The starting design was an antibody Fv modelled against an Asp23/Gls24 family envelope stress response protein from Agrococcus, with its heavy chain lying across a helical surface. All structures and binding effects described here were computed rather than measured.

Target: MTIPGRVSIEPRAIRSIVEAATAETFRTPAKGVRAKVHDDHGRLELEIATPYGGAEPLLGAAARGRDAVSARASELTGARFDRVRLRITSLTDIDDRRRVE

Starting design: VH: QVQLVQSGAEVKKPGSSVKVSCKASGYNLSIRYHSWVRQAPGQGLEYLGYILPILDQLNYNEKFKGRVTITADKSTSTAYMELSSLRSEDTAVYYCARMTLSSVAAHEKDVWGQGTMVTVSS VL: DVVMTQSPLSLPVTLGQPASISCRSSQSLLDSDGNNYLNWFQQRPGQSPRRLIYKASNRDSGVPDRFSGSGSGTDFTLKISRVEAEDVGVYYCMQYLQLPLTFGQGTKLEIK

Co-folded model of the target and the binder:
């Protein structure tokens, strides 16, 4: 088991973590990210809608990004997510997408 | 680039306090564990505590009996460690480090600050 | 606290020869998830520590393949198949199964 103790984790905390991780991973401001947590018979599911601000091709970046966000959220919450759905809502300007380099 | 940059060396008298800063660049500090580790001259590594800022989750090594306070400021992407009631045996290099403390994201590389020398002498 | 014991504490090695460092924990580091919560770090002279191996046997990206980790439960080994000059430094094992995080005493590797 991991070292950090986990007390009861509210859906708001899970959403906050997922939104922050998504914003980092997809290189977009957090305000544009929406996350929902669903409990389906004790199994947690994530729905994420986010802009994409990176320079890499979208399809591969989305798949890798979904996995990265799921892994970060599981690490921090101790929760296991059975399904993670990701929808890209827009692409940001290329100049904005390069500002982090 | 991903990095941690710590505040400069300090010389302190016994009984005083020191607060070391650790500024993160290139990643989101709030969604990662940041640990503090010290190393007395010629000695090994010793854990002080960690913070996970997004959950306000903290752990302190009980060896220090409440002398350690760890905080983070998300707006400046900076973690802090304060050690109070300093003693000569607290003379050490103090490191901040981003470390994965679970098996899930373990492949993510660790990141260490350059270290901050704290010298406690009369 | 979980006590981590390294041996040897001083390890002089001839350039090009293998090196082996032992780390023993006072409690099993193998969790119910099947993972060993044991990392290896290298600290070169005058530098910050750097992780080499995570979860006992996984090499970090960018770490030369001459480094390998093995073991499970309470007994772990770090091996360098062929020591190079840049390998000089102190090597630490660290457990992260339980708090507080605890390190071995360190093994100082030197070239003869």
């Amino acid at each position: 088991m991991t070292i950090p103790g986990r007390v009861s984790i509210e859906p708001r905390a899970i959403r906050s973590i997922v939104e922050a991780a998504t914003a980092e991973t997809f290189r977009t401001p957090a305000k544009g990210v929406r996350a929902k947590v669903h409990d389906d018979h004790g199994r947690l599911e994530l729905e994420i809608a986010t802009p994409y601000g990176g320079a890499e091709p979208l399809l591969g970046a989305a798949a890798r990004g979904r996995d990265a966000v799921s892994a970060r959220a599981s690490e921090l919450t101790g929760a296991r997510f059975d399904r993670v759905r990701l929808r890209i809502t827009s692409l940001t300007d290329i100049d904005d997408r390069r500002r982090v380099e | 680039q991903v990095q941690l940059v710590q505040s400069g060396a300090e010389v302190k008298k016994p009984g005083s306090s020191v607060k070391v800063s650790c500024k993160a660049s290139g990643y989101n500090l709030s969604i990662r564990y940041h640990s503090w580790v010290r190393q007395a001259p010629g000695q090994g590594l010793e854990y002080l505590g960690y913070i996970l800022p997004i959950l306000d989750q903290l752990n302190y090594n009980e060896k220090f009996k409440g002398r350690v306070t760890i905080t983070a400021d998300k707006s400046t992407s900076t973690a802090y460690m304060e050690l109070s009631s300093l003693r000569s045996e607290d003379t050490a290099v103090y490191y901040c480090a981003r470390m994965t403390l679970s098996s899930v994201a373990a492949h993510e590389k660790d990141v260490w600050g350059q270290g901050t020398m704290v010298t406690v002498s009369s | 606290d979980v006590v981590m014991t390294q041996s040897p504490l001083s390890l002089p090695v001839t350039l090009g020869q293998p090196a082996s460092i032992s780390c023993r924990s006072s409690q099993s580091l193998l969790d119910s998830d099947g993972n060993n919560y044991l990392n290896w770090f290298q600290q070169r002279p005058g530098q910050s520590p750097r992780r080499l191996i995570y979860k006992a046997s996984n090499r970090d990206s960018g770490v030369p393949d001459r480094f390998s980790g093995s073991g499970s439960g309470t007994d772990f080994t770090l091996k360098i198949s062929r020591v190079e000059a840049e390998d000089v430094g102190v090597y630490y094992c660290m457990q992260y199964l339980q708090l507080p995080l605890t390190f071995g005493q360190g093994t100082k590797l030197e070239i003869k």

Residues were numbered sequentially along each chain. Heavy-chain Ile31, Tyr33, Leu52, Ile54 and Leu55 covered a hydrophobic patch formed by target Ile17, Ala20, Ala21 and Leu76. Heavy-chain Arg32 and Glu108 formed salt bridges with target Glu24 and Arg72, respectively, while light-chain Tyr37 and Leu99 met the target's N-terminal loop. This served as the initial working design.

The first mutant combined heavy-chain Asn28Arg with light-chain Gln98Ile. Asn28 had lain against target Glu24, sharing a backbone hydrogen bond, whereas Gln98 had no stable contact. Relative to the working design, the pair made the predicted interaction far weaker. No reliable pose emerged, so contacts could not explain the loss.

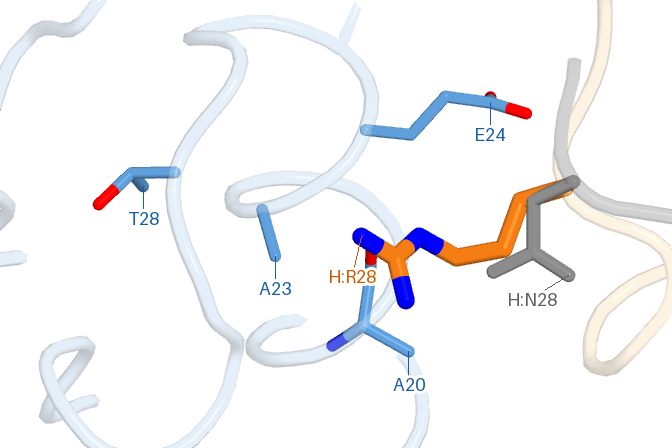
Heavy-chain Asn28Arg is shown near target Ala20, Ala23, Glu24 and Thr28, with the old side chain gray, the new one orange and target residues blue. These views use one predicted model apiece and draw its polar contacts as dashes; the text goes by what most predictions agree on, which may be fewer bonds.

Heavy-chain Ala105Leu enlarged a CDR-H3 residue that had only grazed target Arg72 and Glu75. When binding was assessed, this mutant was predicted to bind more strongly, and it became the working design. Leucine rested against target Ala71, Arg72 and Glu75, while heavy-chain Ile54 gained contact with target Ser16. The longer side chain probably covered the nonpolar stems of the charged residues, which alanine could scarcely reach.

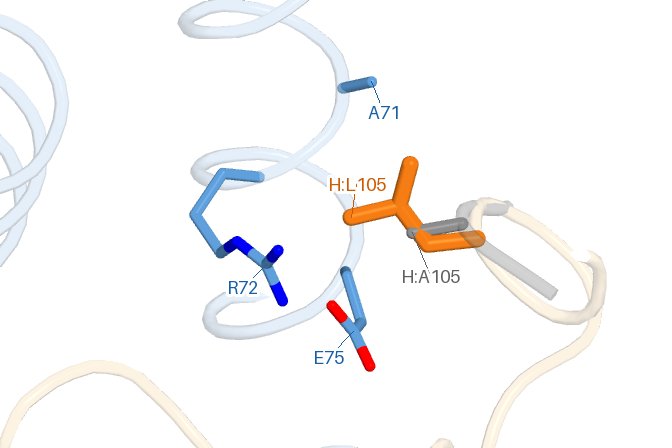
Heavy-chain Ala105Leu is shown with target Ala71, Arg72 and Glu75.

Heavy-chain Leu52Phe was paired with light-chain Tyr96Ile. Leu52 had contacted target Leu76, and Tyr96 had brushed target Thr2. According to the prediction, the mutant bound far worse than the working design. Its placement was uncertain. A rigid ring may have fitted poorly beside Leu76, although neither mutation was tested alone.

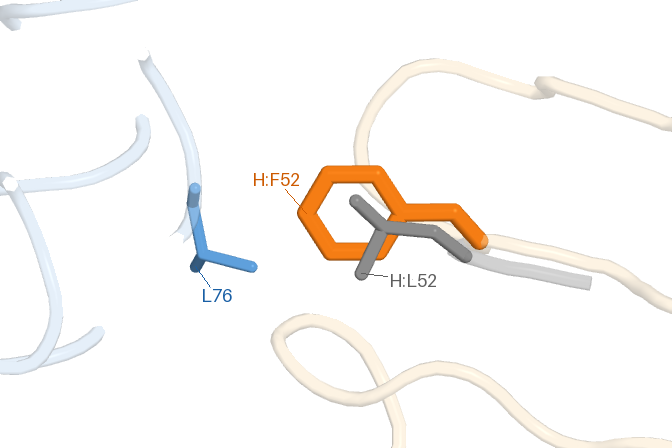
Heavy-chain Leu52Phe is shown beside target Leu76.

Heavy-chain Arg32Lys and Tyr33Ala altered neighbours in CDR-H1. Arg32 had bridged to target Glu24 and lain against the like-charged Arg72, while Tyr33 had covered target Leu76. With both in place, the modelled binder fell far short of the working design. No dependable pose was found. Lysine kept the charge, so altered salt-bridge geometry or loss of the aromatic ring were plausible causes.

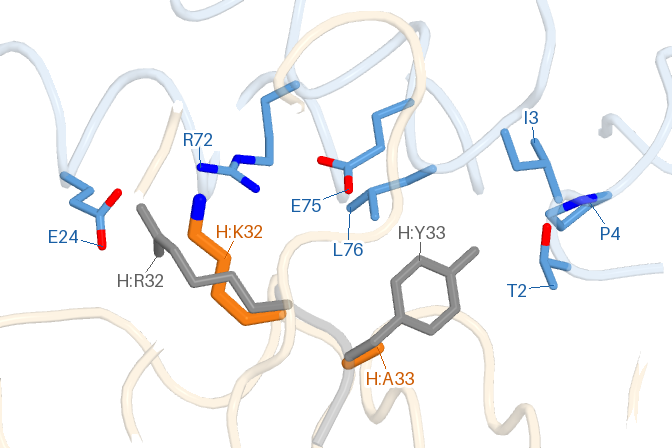
Heavy-chain Arg32Lys and Tyr33Ala are overlaid on the earlier pose near target Glu24, Arg72, Glu75 and Leu76.

Heavy-chain Leu101His and Glu108Asp changed residues that had made, respectively, a backbone hydrogen bond to target Thr2 and a salt bridge to target Arg72. Engineered into the working design, they loosened predicted binding. Aspartate kept the bridge, histidine merely skimmed target Glu75, and heavy-chain Thr100 gained a hydrogen bond to that glutamate. The lost Thr2 bond or the shorter acidic side chain may have outweighed this addition.

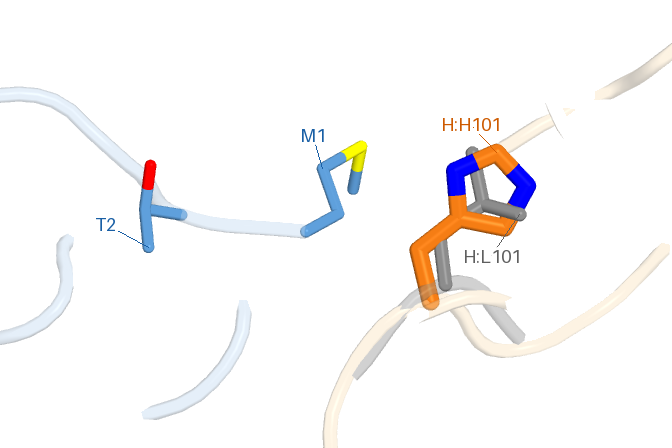
Heavy-chain Leu101His is shown with target Met1 and Thr2.

Heavy-chain Ile31Tyr came with light-chain Leu97Tyr. Ile31 had sat against target Ala20, Ala21 and Leu76, while Leu97 had scarcely reached target Met1 and Thr2. The pair amounted to a large loss for predicted binding. The mutant could not be placed reliably, perhaps because tyrosine at heavy-chain position 31 was too bulky so close to the helix, though the light-chain mutation could have contributed.

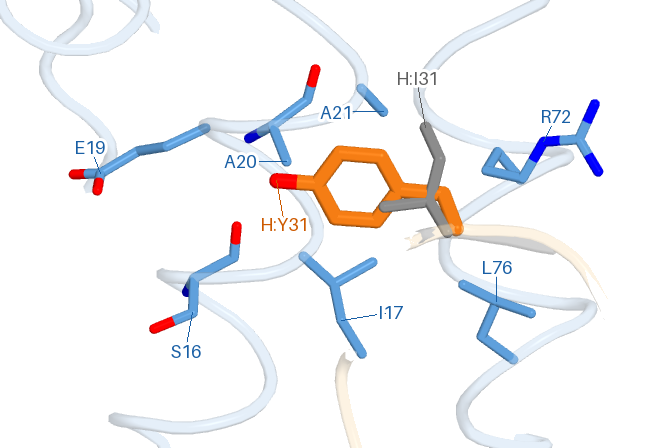
Heavy-chain Ile31Tyr is overlaid on the earlier pose near target Ile17, Ala20, Ala21 and Leu76.

In the heavy-chain Tyr27His and Ile54Phe mutant, the former tyrosine had lightly touched target Glu24, and the isoleucine had rested on target Ser16 and Ile17. Relative to the working design, these mutations made the computed interaction far weaker. Without a trustworthy pose, crowding by phenylalanine and a change in CDR-H1 shape both remained conjectures.

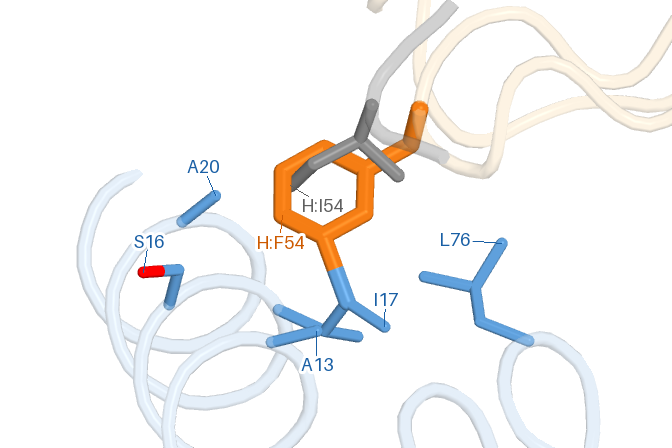
Heavy-chain Ile54Phe is shown near target Ala13, Ser16, Ile17 and Ala20.

Heavy-chain Pro53Ala and light-chain Tyr96Ala replaced a proline without persistent target contact and a tyrosine that just reached target Thr2. On assessment, the mutant was predicted to bind more strongly than the working design, and both mutations were carried forward. Neither alanine engaged the target steadily. Elsewhere, heavy-chain Ile31 met target Arg72, heavy-chain Val104 met target Ser74, and heavy-chain Ser102 hydrogen-bonded to target Glu75, while heavy-chain Ile54 left target Ser16. The benefit was probably indirect, arising as the loops resettled.

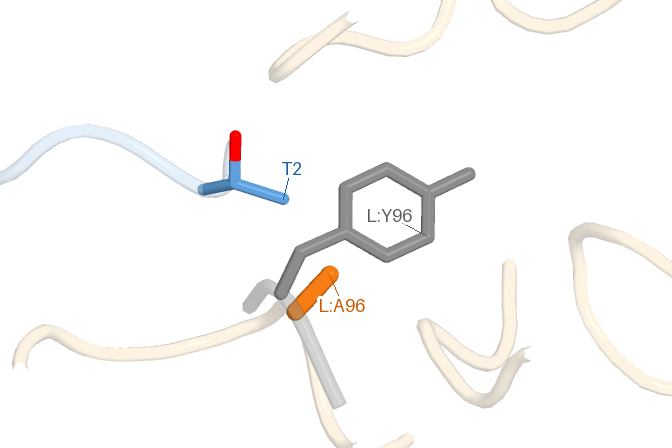
Light-chain Tyr96Ala is shown with target Thr2.

Heavy-chain Arg32His replaced the arginine that paired with target Glu24 and leaned on target Arg72. According to the prediction, this mutant bound worse than the working design. Histidine contacted Glu24 and hydrogen-bonded to it, but the salt bridge was gone. Heavy-chain Ile31 gained contacts, while CDR-H3 lost some with target Ser74 and Glu75. A shorter, largely neutral side chain was probably a poor substitute beside Glu24.

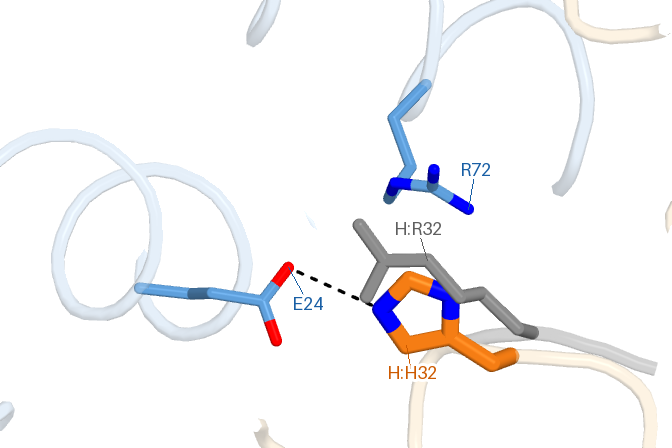
Heavy-chain Arg32His is shown with target Glu24 and Arg72.

Heavy-chain Val104Asn was combined with light-chain Ala96Gln. Val104 had nestled against target Ala71, Ser74 and Glu75, whereas Ala96 had no lasting contact. With these in place, the modelled binder greatly underperformed the working design. Asparagine only grazed Ser74 and Glu75, glutamine brushed target Ile3, and heavy-chain Leu105 lost a backbone hydrogen bond to target Glu75. A polar amide probably suited the valine's site poorly, although its effect was not isolated.

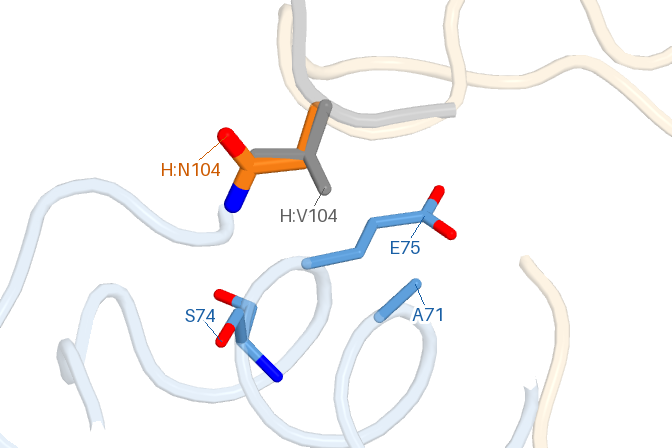
Heavy-chain Val104Asn is shown with target Ala71, Ser74 and Glu75.

Heavy-chain Tyr33Leu exchanged the ring lying on target Leu76 for a branched aliphatic group. Introduced into the working design, it greatly loosened predicted binding. No convincing pose remained. Together with the earlier mutant containing Tyr33Ala, this suggested that tyrosine's shape or hydroxyl mattered beyond simple hydrophobicity.

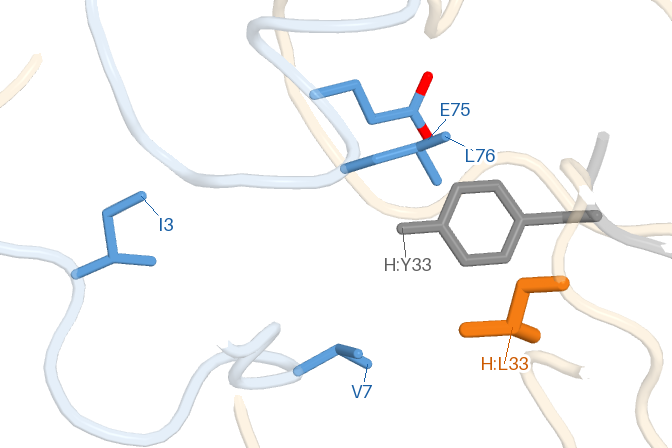
Heavy-chain Tyr33Leu is shown with target Ile3, Val7, Glu75 and Leu76.

Heavy-chain Leu101Tyr changed a residue that by then contacted target Ile3 and made a backbone hydrogen bond to target Glu75. It was essentially a non-event for predicted binding and was not retained. Tyrosine lay against target Met1 instead and kept the backbone bond, while heavy-chain Ser102 added its own to Glu75. One loop contact apparently substituted for another.

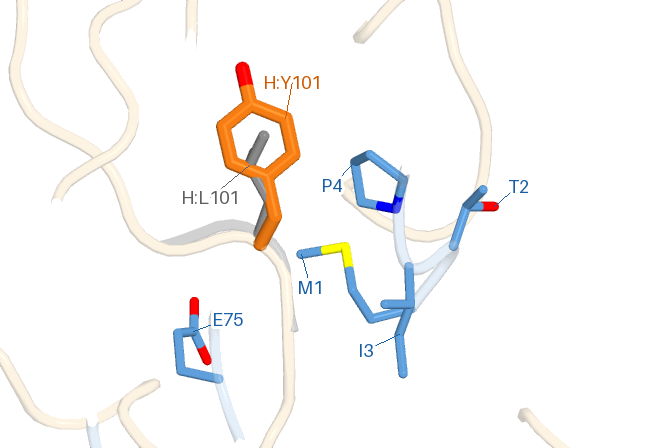
Heavy-chain Leu101Tyr is shown near target Met1, Ile3 and Glu75.

Heavy-chain Val104Ala and Leu105Ala shortened side chains that together had covered target Ala71, Arg72, Ser74 and Glu75. Relative to the working design, they made the predicted interaction weaker. Ala104 had no stable contact, and Ala105 retained only Glu75. New contacts from heavy-chain Tyr50 to target Ile3 and heavy-chain Ser102 to target Glu75 apparently failed to replace the lost nonpolar coverage.

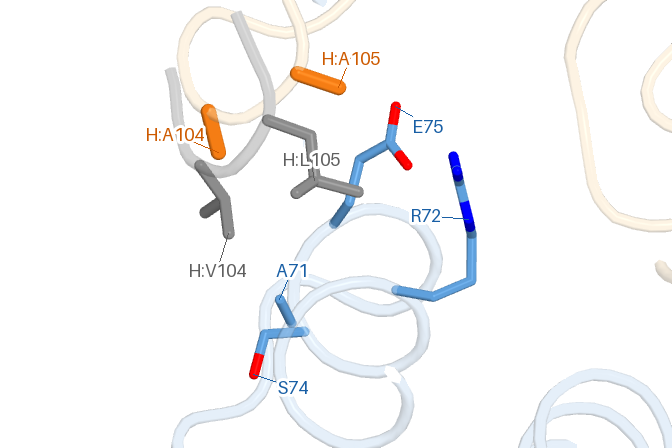
Heavy-chain Val104Ala and Leu105Ala are shown with target Ala71, Arg72, Ser74 and Glu75.

Heavy-chain Ile31Glu accompanied light-chain Ala96Thr. Ile31 had touched target Ala20, Ala21 and Arg72, while Ala96 lacked a steady partner. When binding was evaluated, the mutant was predicted to bind far less strongly than the working design. Its pose was unresolved. Burying a carboxylate against the alanines, near target Glu24, was a likely penalty, though threonine's share was unknown.

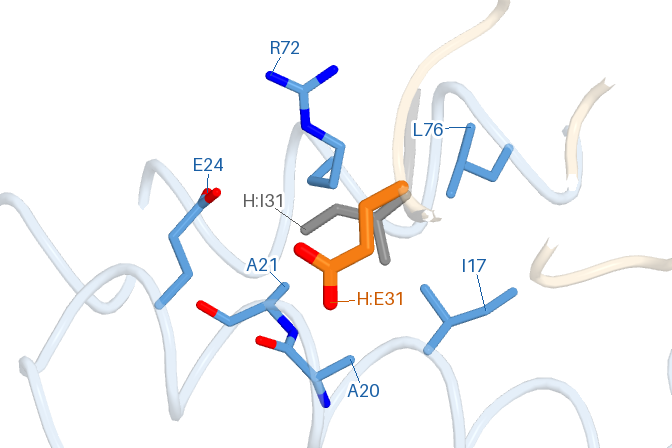
Heavy-chain Ile31Glu is overlaid on the earlier pose near target Ala20, Ala21, Glu24 and Arg72.

Heavy-chain Val104Ile was joined by light-chain Tyr37Thr. Val104 had rested on target Ala71, Ser74 and Glu75, and Tyr37 had only skimmed target Met1. According to the prediction, the mutant bound better than the working design, and both mutations were kept. Isoleucine met the same residues as valine, threonine made no lasting contact, and heavy-chain Asn28 lost its packing against target Glu24. The extra carbon may have filled the site more fully, but the two mutations could not be separated.

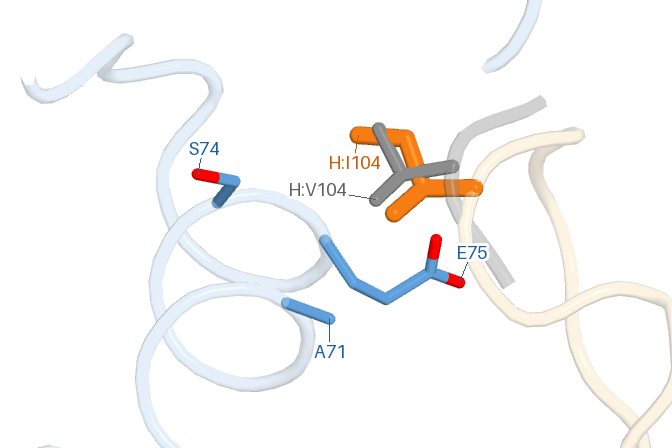
Heavy-chain Val104Ile is shown with target Ala71, Ser74 and Glu75.

The best design overall thus carried heavy-chain Pro53Ala, Val104Ile and Ala105Leu with light-chain Tyr37Thr and Tyr96Ala. Its interface was modelled with confidence, and its predicted binding was far better than that of the start.

Final design: VH: QVQLVQSGAEVKKPGSSVKVSCKASGYNLSIRYHSWVRQAPGQGLEYLGYILAILDQLNYNEKFKGRVTITADKSTSTAYMELSSLRSEDTAVYYCARMTLSSILAHEKDVWGQGTMVTVSS VL: DVVMTQSPLSLPVTLGQPASISCRSSQSLLDSDGNNTLNWFQQRPGQSPRRLIYKASNRDSGVPDRFSGSGSGTDFTLKISRVEAEDVGVYYCMQALQLPLTFGQGTKLEIK

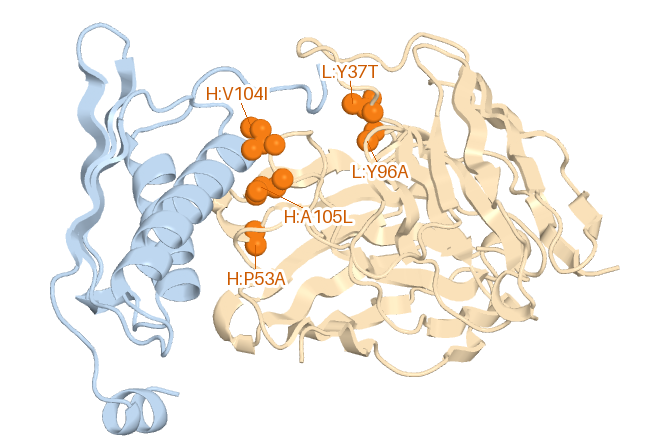
The final complex is shown with the target pale blue, the binder pale orange and side chains that differ from the start as orange spheres.

Taken together, the predictions favored a binder that gripped the target's helices mainly through its heavy chain. Large aliphatic residues, heavy-chain Ile104 and Leu105, suited the surface from target Ala71 to Glu75. The hydrophobic patch was best served by heavy-chain Tyr33 alongside aliphatic Ile31, Leu52, Ile54 and Leu55. Around these, heavy-chain Arg32, Glu108 and Ser102 supplied polar partners for target Glu24, Arg72 and Glu75, respectively. Heavy-chain position 101 accepted leucine or tyrosine, and light-chain positions 37 and 96 accommodated smaller residues. On the heavy chain, the predictions argued most directly against losing the ring at 33 or the salt bridge at 32. With the caution due to paired mutations, they also disfavored aromatic bulk at 31, 52 and 54, negative charge at 31, a polar residue at 104, and trimming 104 and 105 to alanine.